# Side-chain swaps in a minibinder against archaeal ribonuclease P protein component 2

Target sequence: MVKAHAPKRRYVMFEVLGNEFSEEELKNGIYAEALKFFGEYGSSFVQLKLVEYNAAEKRGILRCARDKIEDVLGFLALVEELNGKKARLLAKRTSGTINKLKEKEATDRNASPSSNTQESTSPP

Starting binder sequence: GSSEEAALAALEADMEQLDKEAKGLDEKEAYVKQLEFALKYLKDKKSPEYIKIYNYYKKLSAEL

This is the structural model for those sequences.
Amino acid sequence: MVKAHAPKRRYVMFEVLGNEFSEEELKNGIYAEALKFFGEYGSSFVQLKLVEYNAAEKRGILRCARDKIEDVLGFLALVEELNGKKARLLAKRTSGTINKLKEKEATDRNASPSSNTQESTSPP
Amino acid sequence: GSSEEAALAALEADMEQLDKEAKGLDEKEAYVKQLEFALKYLKDKKSPEYIKIYNYYKKLSAEL
Repeated sequence: MVKAHAPKRRYVMFEVLGNEFSEEELKNGIYAEALKFFGEYGSSFVQLKLVEYNAAEKRGILRCARDKIEDVLGFLALVEELNGKKARLLAKRTSGTINKLKEKEATDRNASPSSNTQESTSPP
Repeated sequence: GSSEEAALAALEADMEQLDKEAKGLDEKEAYVKQLEFALKYLKDKKSPEYIKIYNYYKKLSAEL
């Protein structure tokens, strides 16, 4: 059933390695590279969108059509530049919702290998 | 259907495992693993996209 199961979306959390970008620069660069990779026709089915980007952490979230997640992963793996500036886009997590992605990120931060804070973790 | 949802869950789990393994790798090694991951999940292994990724994967892997 198309509307009952589509338009389903997938979200991909990614990290930017290499040069630094503003959100606008990153968005325009990703869309330009995606157009090269998918073409105009293919892009209409992938429905790639930059949902958010935190430039201080160099992390963002992309959205795409659920059935195109594998193609998006291939696209991310092939990016070498954004706007002529060297960059890599490392896929970190994927989920059907942004909330699940943010839960996974929060868990990763709290699982820091050095729990260097020696505070009581037991509330009474 | 249900096999599609199982495949997505497996992809999700594999991506999480890849990220954990990549933490100890340098940038090129991590990138090669990301290419390998993409090749595993791309459905059309005859597509121009698959071939492009495969060729790049072979090139970078040979440099390690």

The site on the target, ribonuclease P protein component 2, centred on a hydrophobic helical patch (L73, G74, A77, L78). Acidic E70 and D71 lay along one edge, with basic R10, R66, R88, K92 and R93 also bordering it. The 64-residue binder met this surface with three helices. All structures and binding outcomes here were predicted computationally, not measured. Each mutant was built on the current lead, the best design up to that point.

## 1. L35F/K52F

Binder L35, in helix 2, rested on target A77, and binder K52, in helix 3, on target L78. The double swap was classified as strongly affinity-reducing in the prediction, and the starting design remained the lead.

The mutant could not be placed reliably on the target. One or both rings may have been too bulky, but their effects could not be separated.

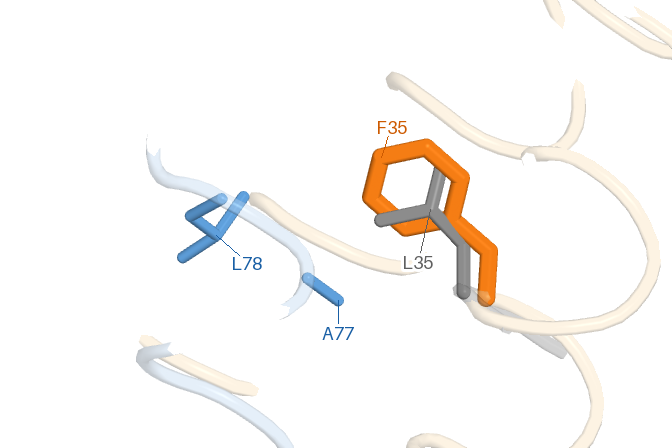
L35F beside target A77 and L78, with the old side chain gray, the new one orange and target residues blue. Dashes in these pictures mark polar contacts in a single prediction; the text goes by what most predictions agree on, which may be fewer bonds.

## 2. M15L

Consider M15L in helix 1, where methionine touched target L73 and the strand from A91 to T94. Relative to the current lead, predicted affinity was raised, and the swap was kept.

Leucine held the strand contacts but no longer reached L73. Being less flexible, it may have settled against the strand at a lower entropic cost.

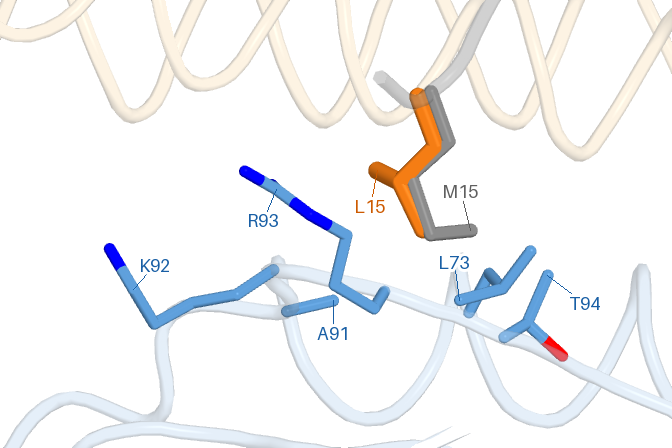
M15L with target L73 and A91 to T94.

## 3. D19K

Binder D19, in helix 1, formed salt bridges with target K92 and R93. The D19K change greatly decreased predicted affinity and was dropped.

No dependable bound arrangement emerged. Charge repulsion was the likely cause, since the swap put a positive group where two basic target residues had met a carboxylate.

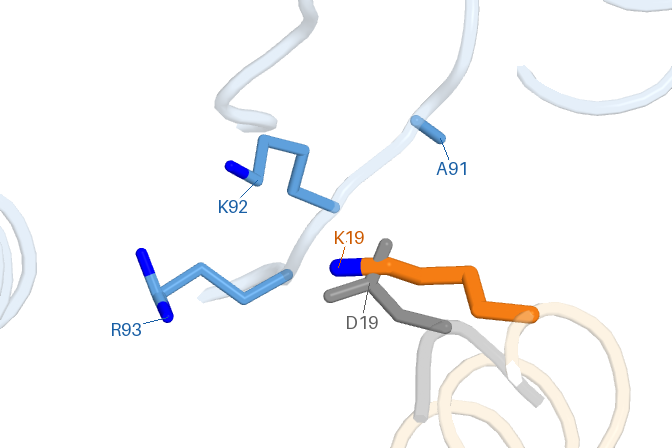
D19K with target A91, K92 and R93.

## 4. K43N

Binder K43, in a loop, made a salt bridge with target E70. K43N was classified as affinity-neutral in the prediction, so the lead stood.

Asparagine made no lasting target contact. The bridge apparently contributed little, as is common when water competes for the charges.

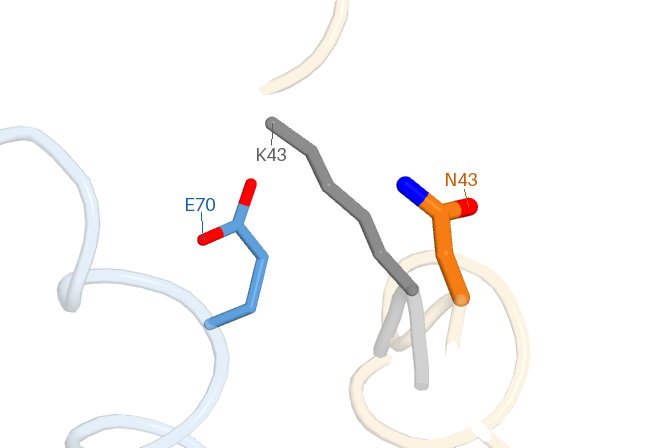
K43N with target E70.

## 5. L8V/E27M

Consider L8V/E27M. Binder L8, in helix 1, lay against target R10 and R66, while binder E27, in helix 2, grazed target L17. Predicted affinity was lowered, and neither swap was kept.

Valine only brushed R10, whereas methionine settled on L17. Binder Q34 also lost a hydrogen bond to the target A91 backbone, and binder Y56 its packing against target E80. These losses may have outweighed the gain, though neither swap was tested alone.

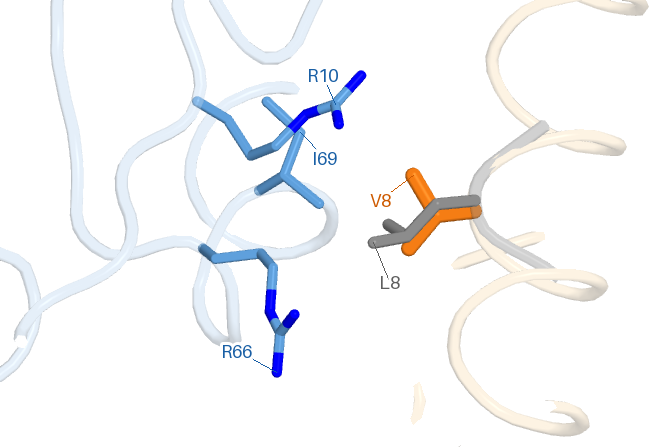
L8V with target R10, R66 and I69.

## 6. D19N

D19N removed the charge that paired binder D19 with target K92 and R93. The change did not appreciably alter predicted affinity, and the lead kept aspartate.

Asparagine still leaned on K92 and hydrogen-bonded to the backbone of target A91 and K92, perhaps making up for the salt bridges. Set beside D19K, this suggested that losing the negative charge mattered much less than reversing it.

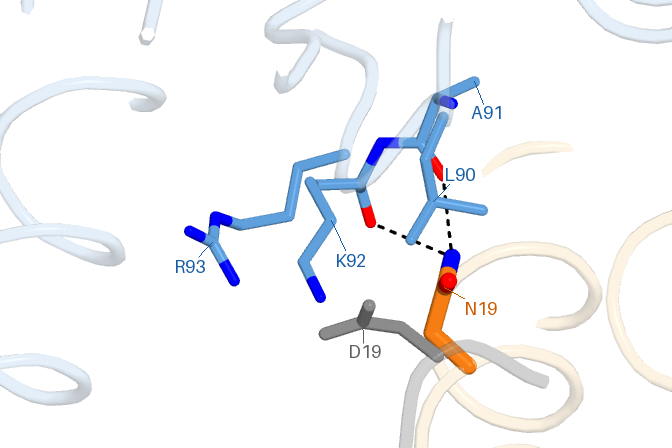
D19N with the target strand from L90 to R93.

## 7. Y31I

In the current lead, Y31 of helix 2 touched target L17 and R88. The prediction classified Y31I as strongly affinity-enhancing, and this mutant became the lead.

Isoleucine kept the R88 contact, and binder E27 now nestled against both L17 and R88, although binder L8 left target R10. A compact branched side chain may have let helix 2 seat better, but the contacts did not fully explain so large a gain.

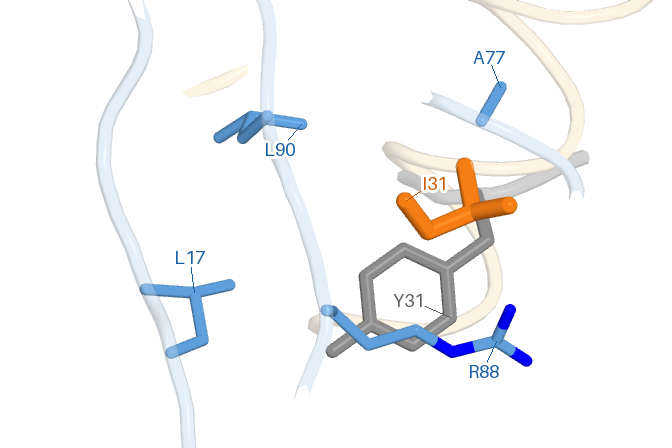
Y31I with target L17, A77, R88 and L90.

## 8. E4D/D19R

Consider E4D/D19R in helix 1, where E4 had a salt bridge to target R66 and D19 one to target K92. Computed affinity was lowered, and the lead was unchanged.

Both bridges disappeared. Binder D4 had no steady partner, while R19 touched K92 and hydrogen-bonded to the target A91 backbone. Binder L11 shifted from target E70 and L73 to I69. A positive charge at position 19 was again a plausible liability, though E4D may have contributed.

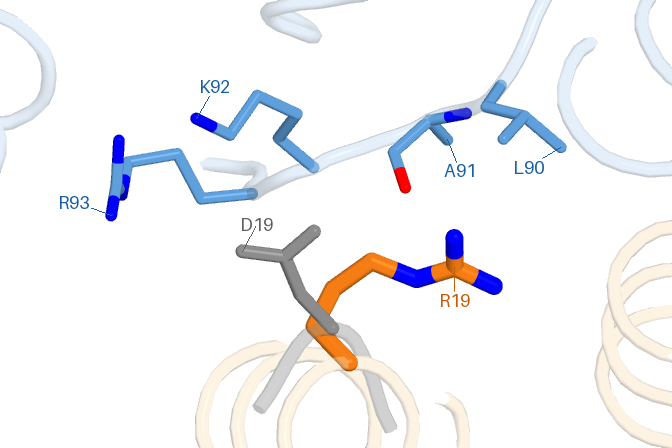
D19R with target L90, A91, K92 and R93.

## 9. E4N

E4N put a shorter, neutral side chain in place of the binder glutamate paired with target R66. The change left predicted affinity about the same and was not carried forward.

Asparagine merely grazed R66, and binder L8 regained target R10. The salt bridge therefore seemed dispensable.

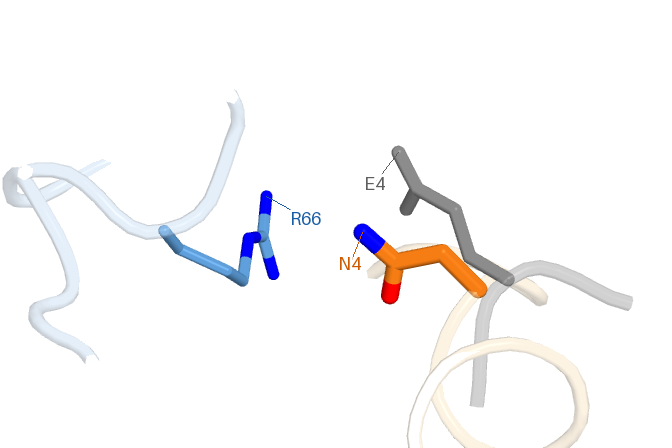
E4N with target R66.

## 10. D26S/L42M

Both binder positions lay in loops: D26 had no stable target contact, and L42 rested against target E70 and D71. The mutant's predicted classification was affinity-neutral, and the lead stayed.

Serine also remained free of the target, and methionine kept leucine's partners. One medium-sized hydrophobic side chain probably stood in for the other.

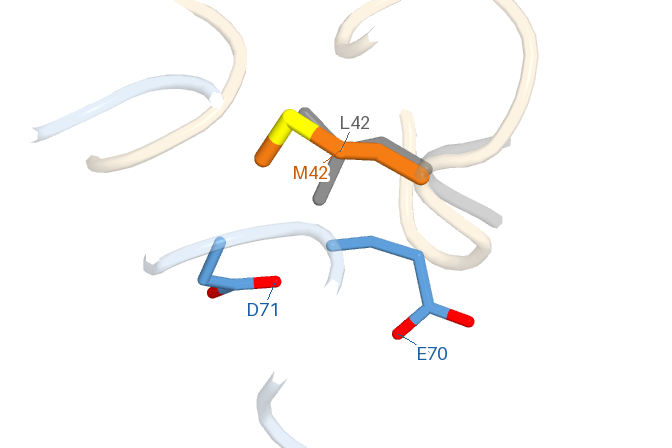
L42M with target E70 and D71.

## 11. D26S/F37I

Consider D26S/F37I. Binder D26 lay off the interface, while binder F37, in helix 2, pressed on target L73. Predicted affinity was raised, and both swaps entered the lead.

Serine again found no partner, and isoleucine scarcely reached L73. However, binder Q34 gained a hydrogen bond to the L73 backbone, binder I31 replaced Q34 against target L90, and binder L8 met target R10. Removing the ring may have let neighbours settle. The previous mutant hinted that D26S did little, but neither swap was tested alone.

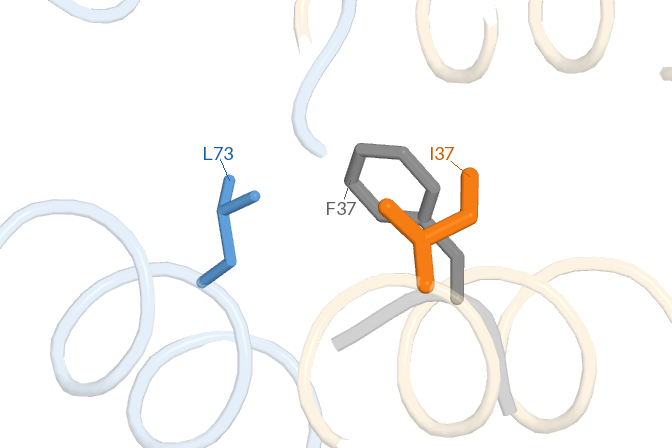
Binder F37I with target L73.

## 12. E27W/I53H

Binder E27 lay against target L17 and R88, and binder I53, in helix 3, against target F37, G74 and L78. The E27W/I53H change sharply decreased predicted affinity and was discarded.

Tryptophan retained only R88. Histidine hydrogen-bonded to the target F75 backbone but lost L78. Binder I31 also parted from R88, and binder E49 from target F37 and F38. A polar ring in a hydrophobic patch, crowding by tryptophan, or both could have been responsible.

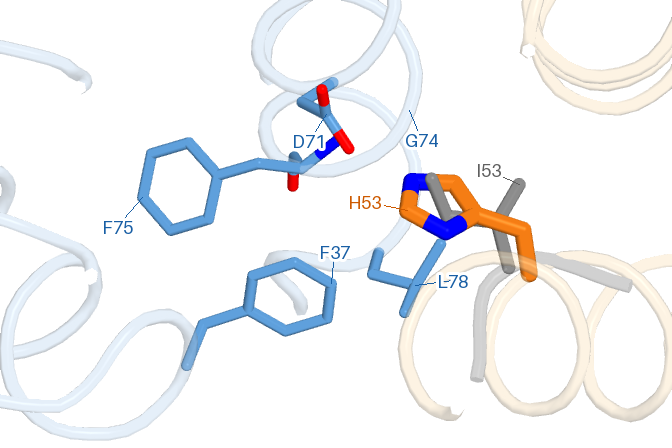
I53H with target F37, D71, G74, F75 and L78.

## 13. Y41N

Binder Y41, in helix 2, made only glancing contact with target E70. Y41N was classified as affinity-neutral in the prediction and was not retained.

Asparagine sat against E70, while binder L11 moved from E70 to target I69. The aromatic ring apparently added little at this edge.

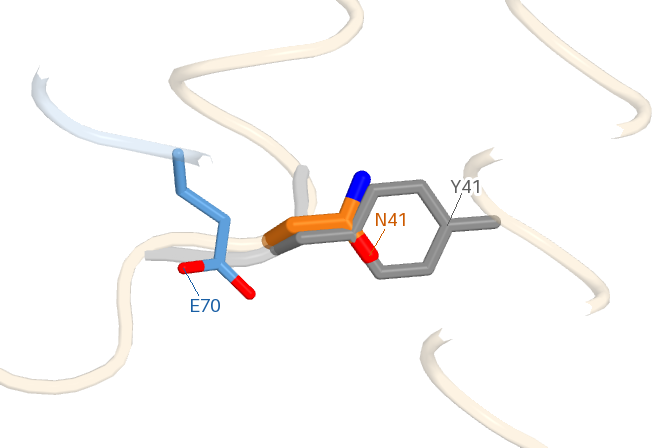
Y41N with target E70.

## 14. L8E/A22S

Consider L8E/A22S in helix 1, where L8 touched target R10 and R66 and A22 had no regular partner. Predicted affinity was neither clearly raised nor lowered, so the lead held.

Glutamate formed salt bridges with both arginines, serine stayed off the target, and binder K43 paired with target E70. The cost of stripping water from these charges may have cancelled their attraction.

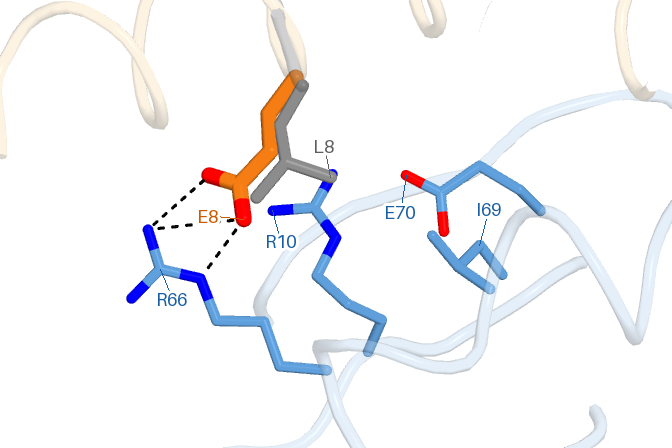
L8E with target R10, R66, I69 and E70.

## 15. E16A/K52R

Binder E16, in helix 1, leaned on target R93, while binder K52 touched target F37 and hydrogen-bonded to its backbone. The E16A/K52R change did not noticeably alter computed affinity and was left out.

Alanine and arginine preserved those contacts, which suggested that neither depended on the exact side chain.

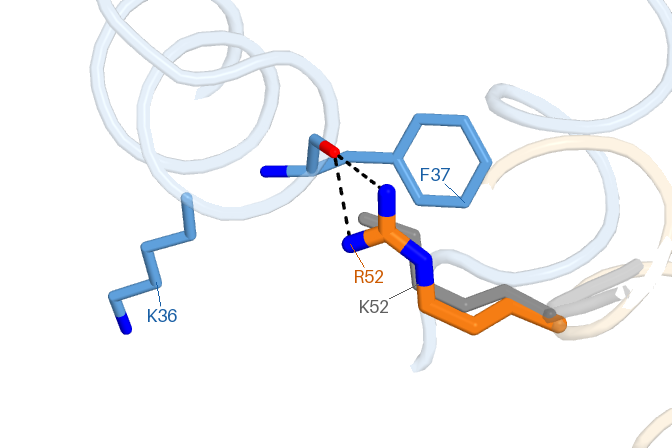
K52R with target K36 and F37.

## 16. D19E/A30I

Binder D19 bridged to target K92 and R93 but also lay near acidic target D108. Binder A30, in helix 2, just reached target L90. The predicted classification of D19E/A30I was affinity-neutral, and the lead was retained.

Glutamate avoided D108 but kept only the R93 bridge. Isoleucine lay more fully on L90, while binder E16 lost R93. Gains and losses may have balanced.

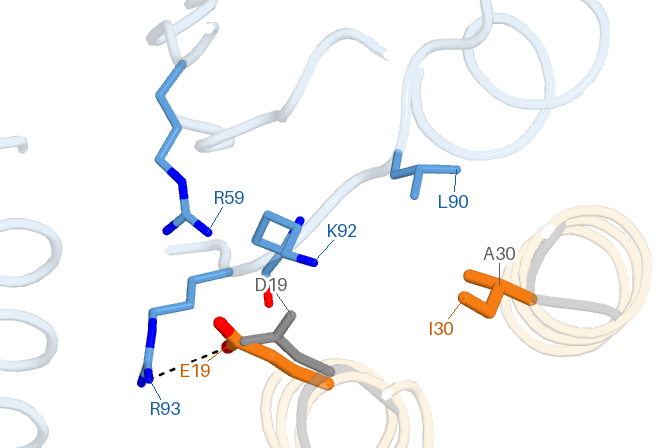
D19E/A30I with target R59, L90, K92 and R93.

## The best design and what the target favored

The best design carried M15L/D26S/Y31I/F37I. It ranked far above the start in predicted binding, and its interface was modelled with confidence.

Final binder sequence: GSSEEAALAALEADLEQLDKEAKGLSEKEAIVKQLEIALKYLKDKKSPEYIKIYNYYKKLSAEL

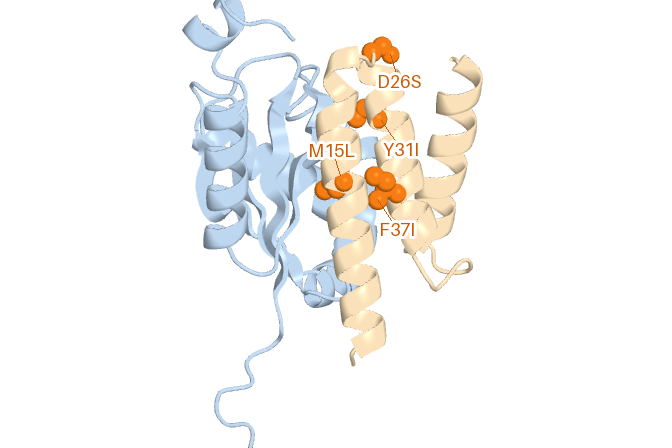
The final complex, with the target pale blue, the binder pale orange and side chains that differ from the start as orange spheres.

The predictions favored compact aliphatic side chains at the centre of the interface: leucine at binder position 15 against the target A91 to T94 strand and, most strongly, isoleucine at 31 against target A77, R88 and L90. Isoleucine at binder 37 was favored in combination with serine at 26. Binder L35 and I53 covered the hydrophobic patch, and mutants that put rings there fared far worse, although each carried a second swap. Binder L11 added packing, and Q34 and Y56 hydrogen bonds, but these three were never varied.

Facing target K92 and R93, binder position 19 accepted an acidic or neutral polar side chain, whereas mutants with lysine or arginine there lost predicted affinity. Binder position 8 accepted leucine or glutamate, both long enough to engage target R10 and R66, and binder positions 4, 16 and 41 to 43 tolerated the swaps tried. Overall, the predictions favored a snug hydrophobic fit over extra peripheral salt bridges, while avoiding added bulk in the centre and positive charge opposite the basic strand.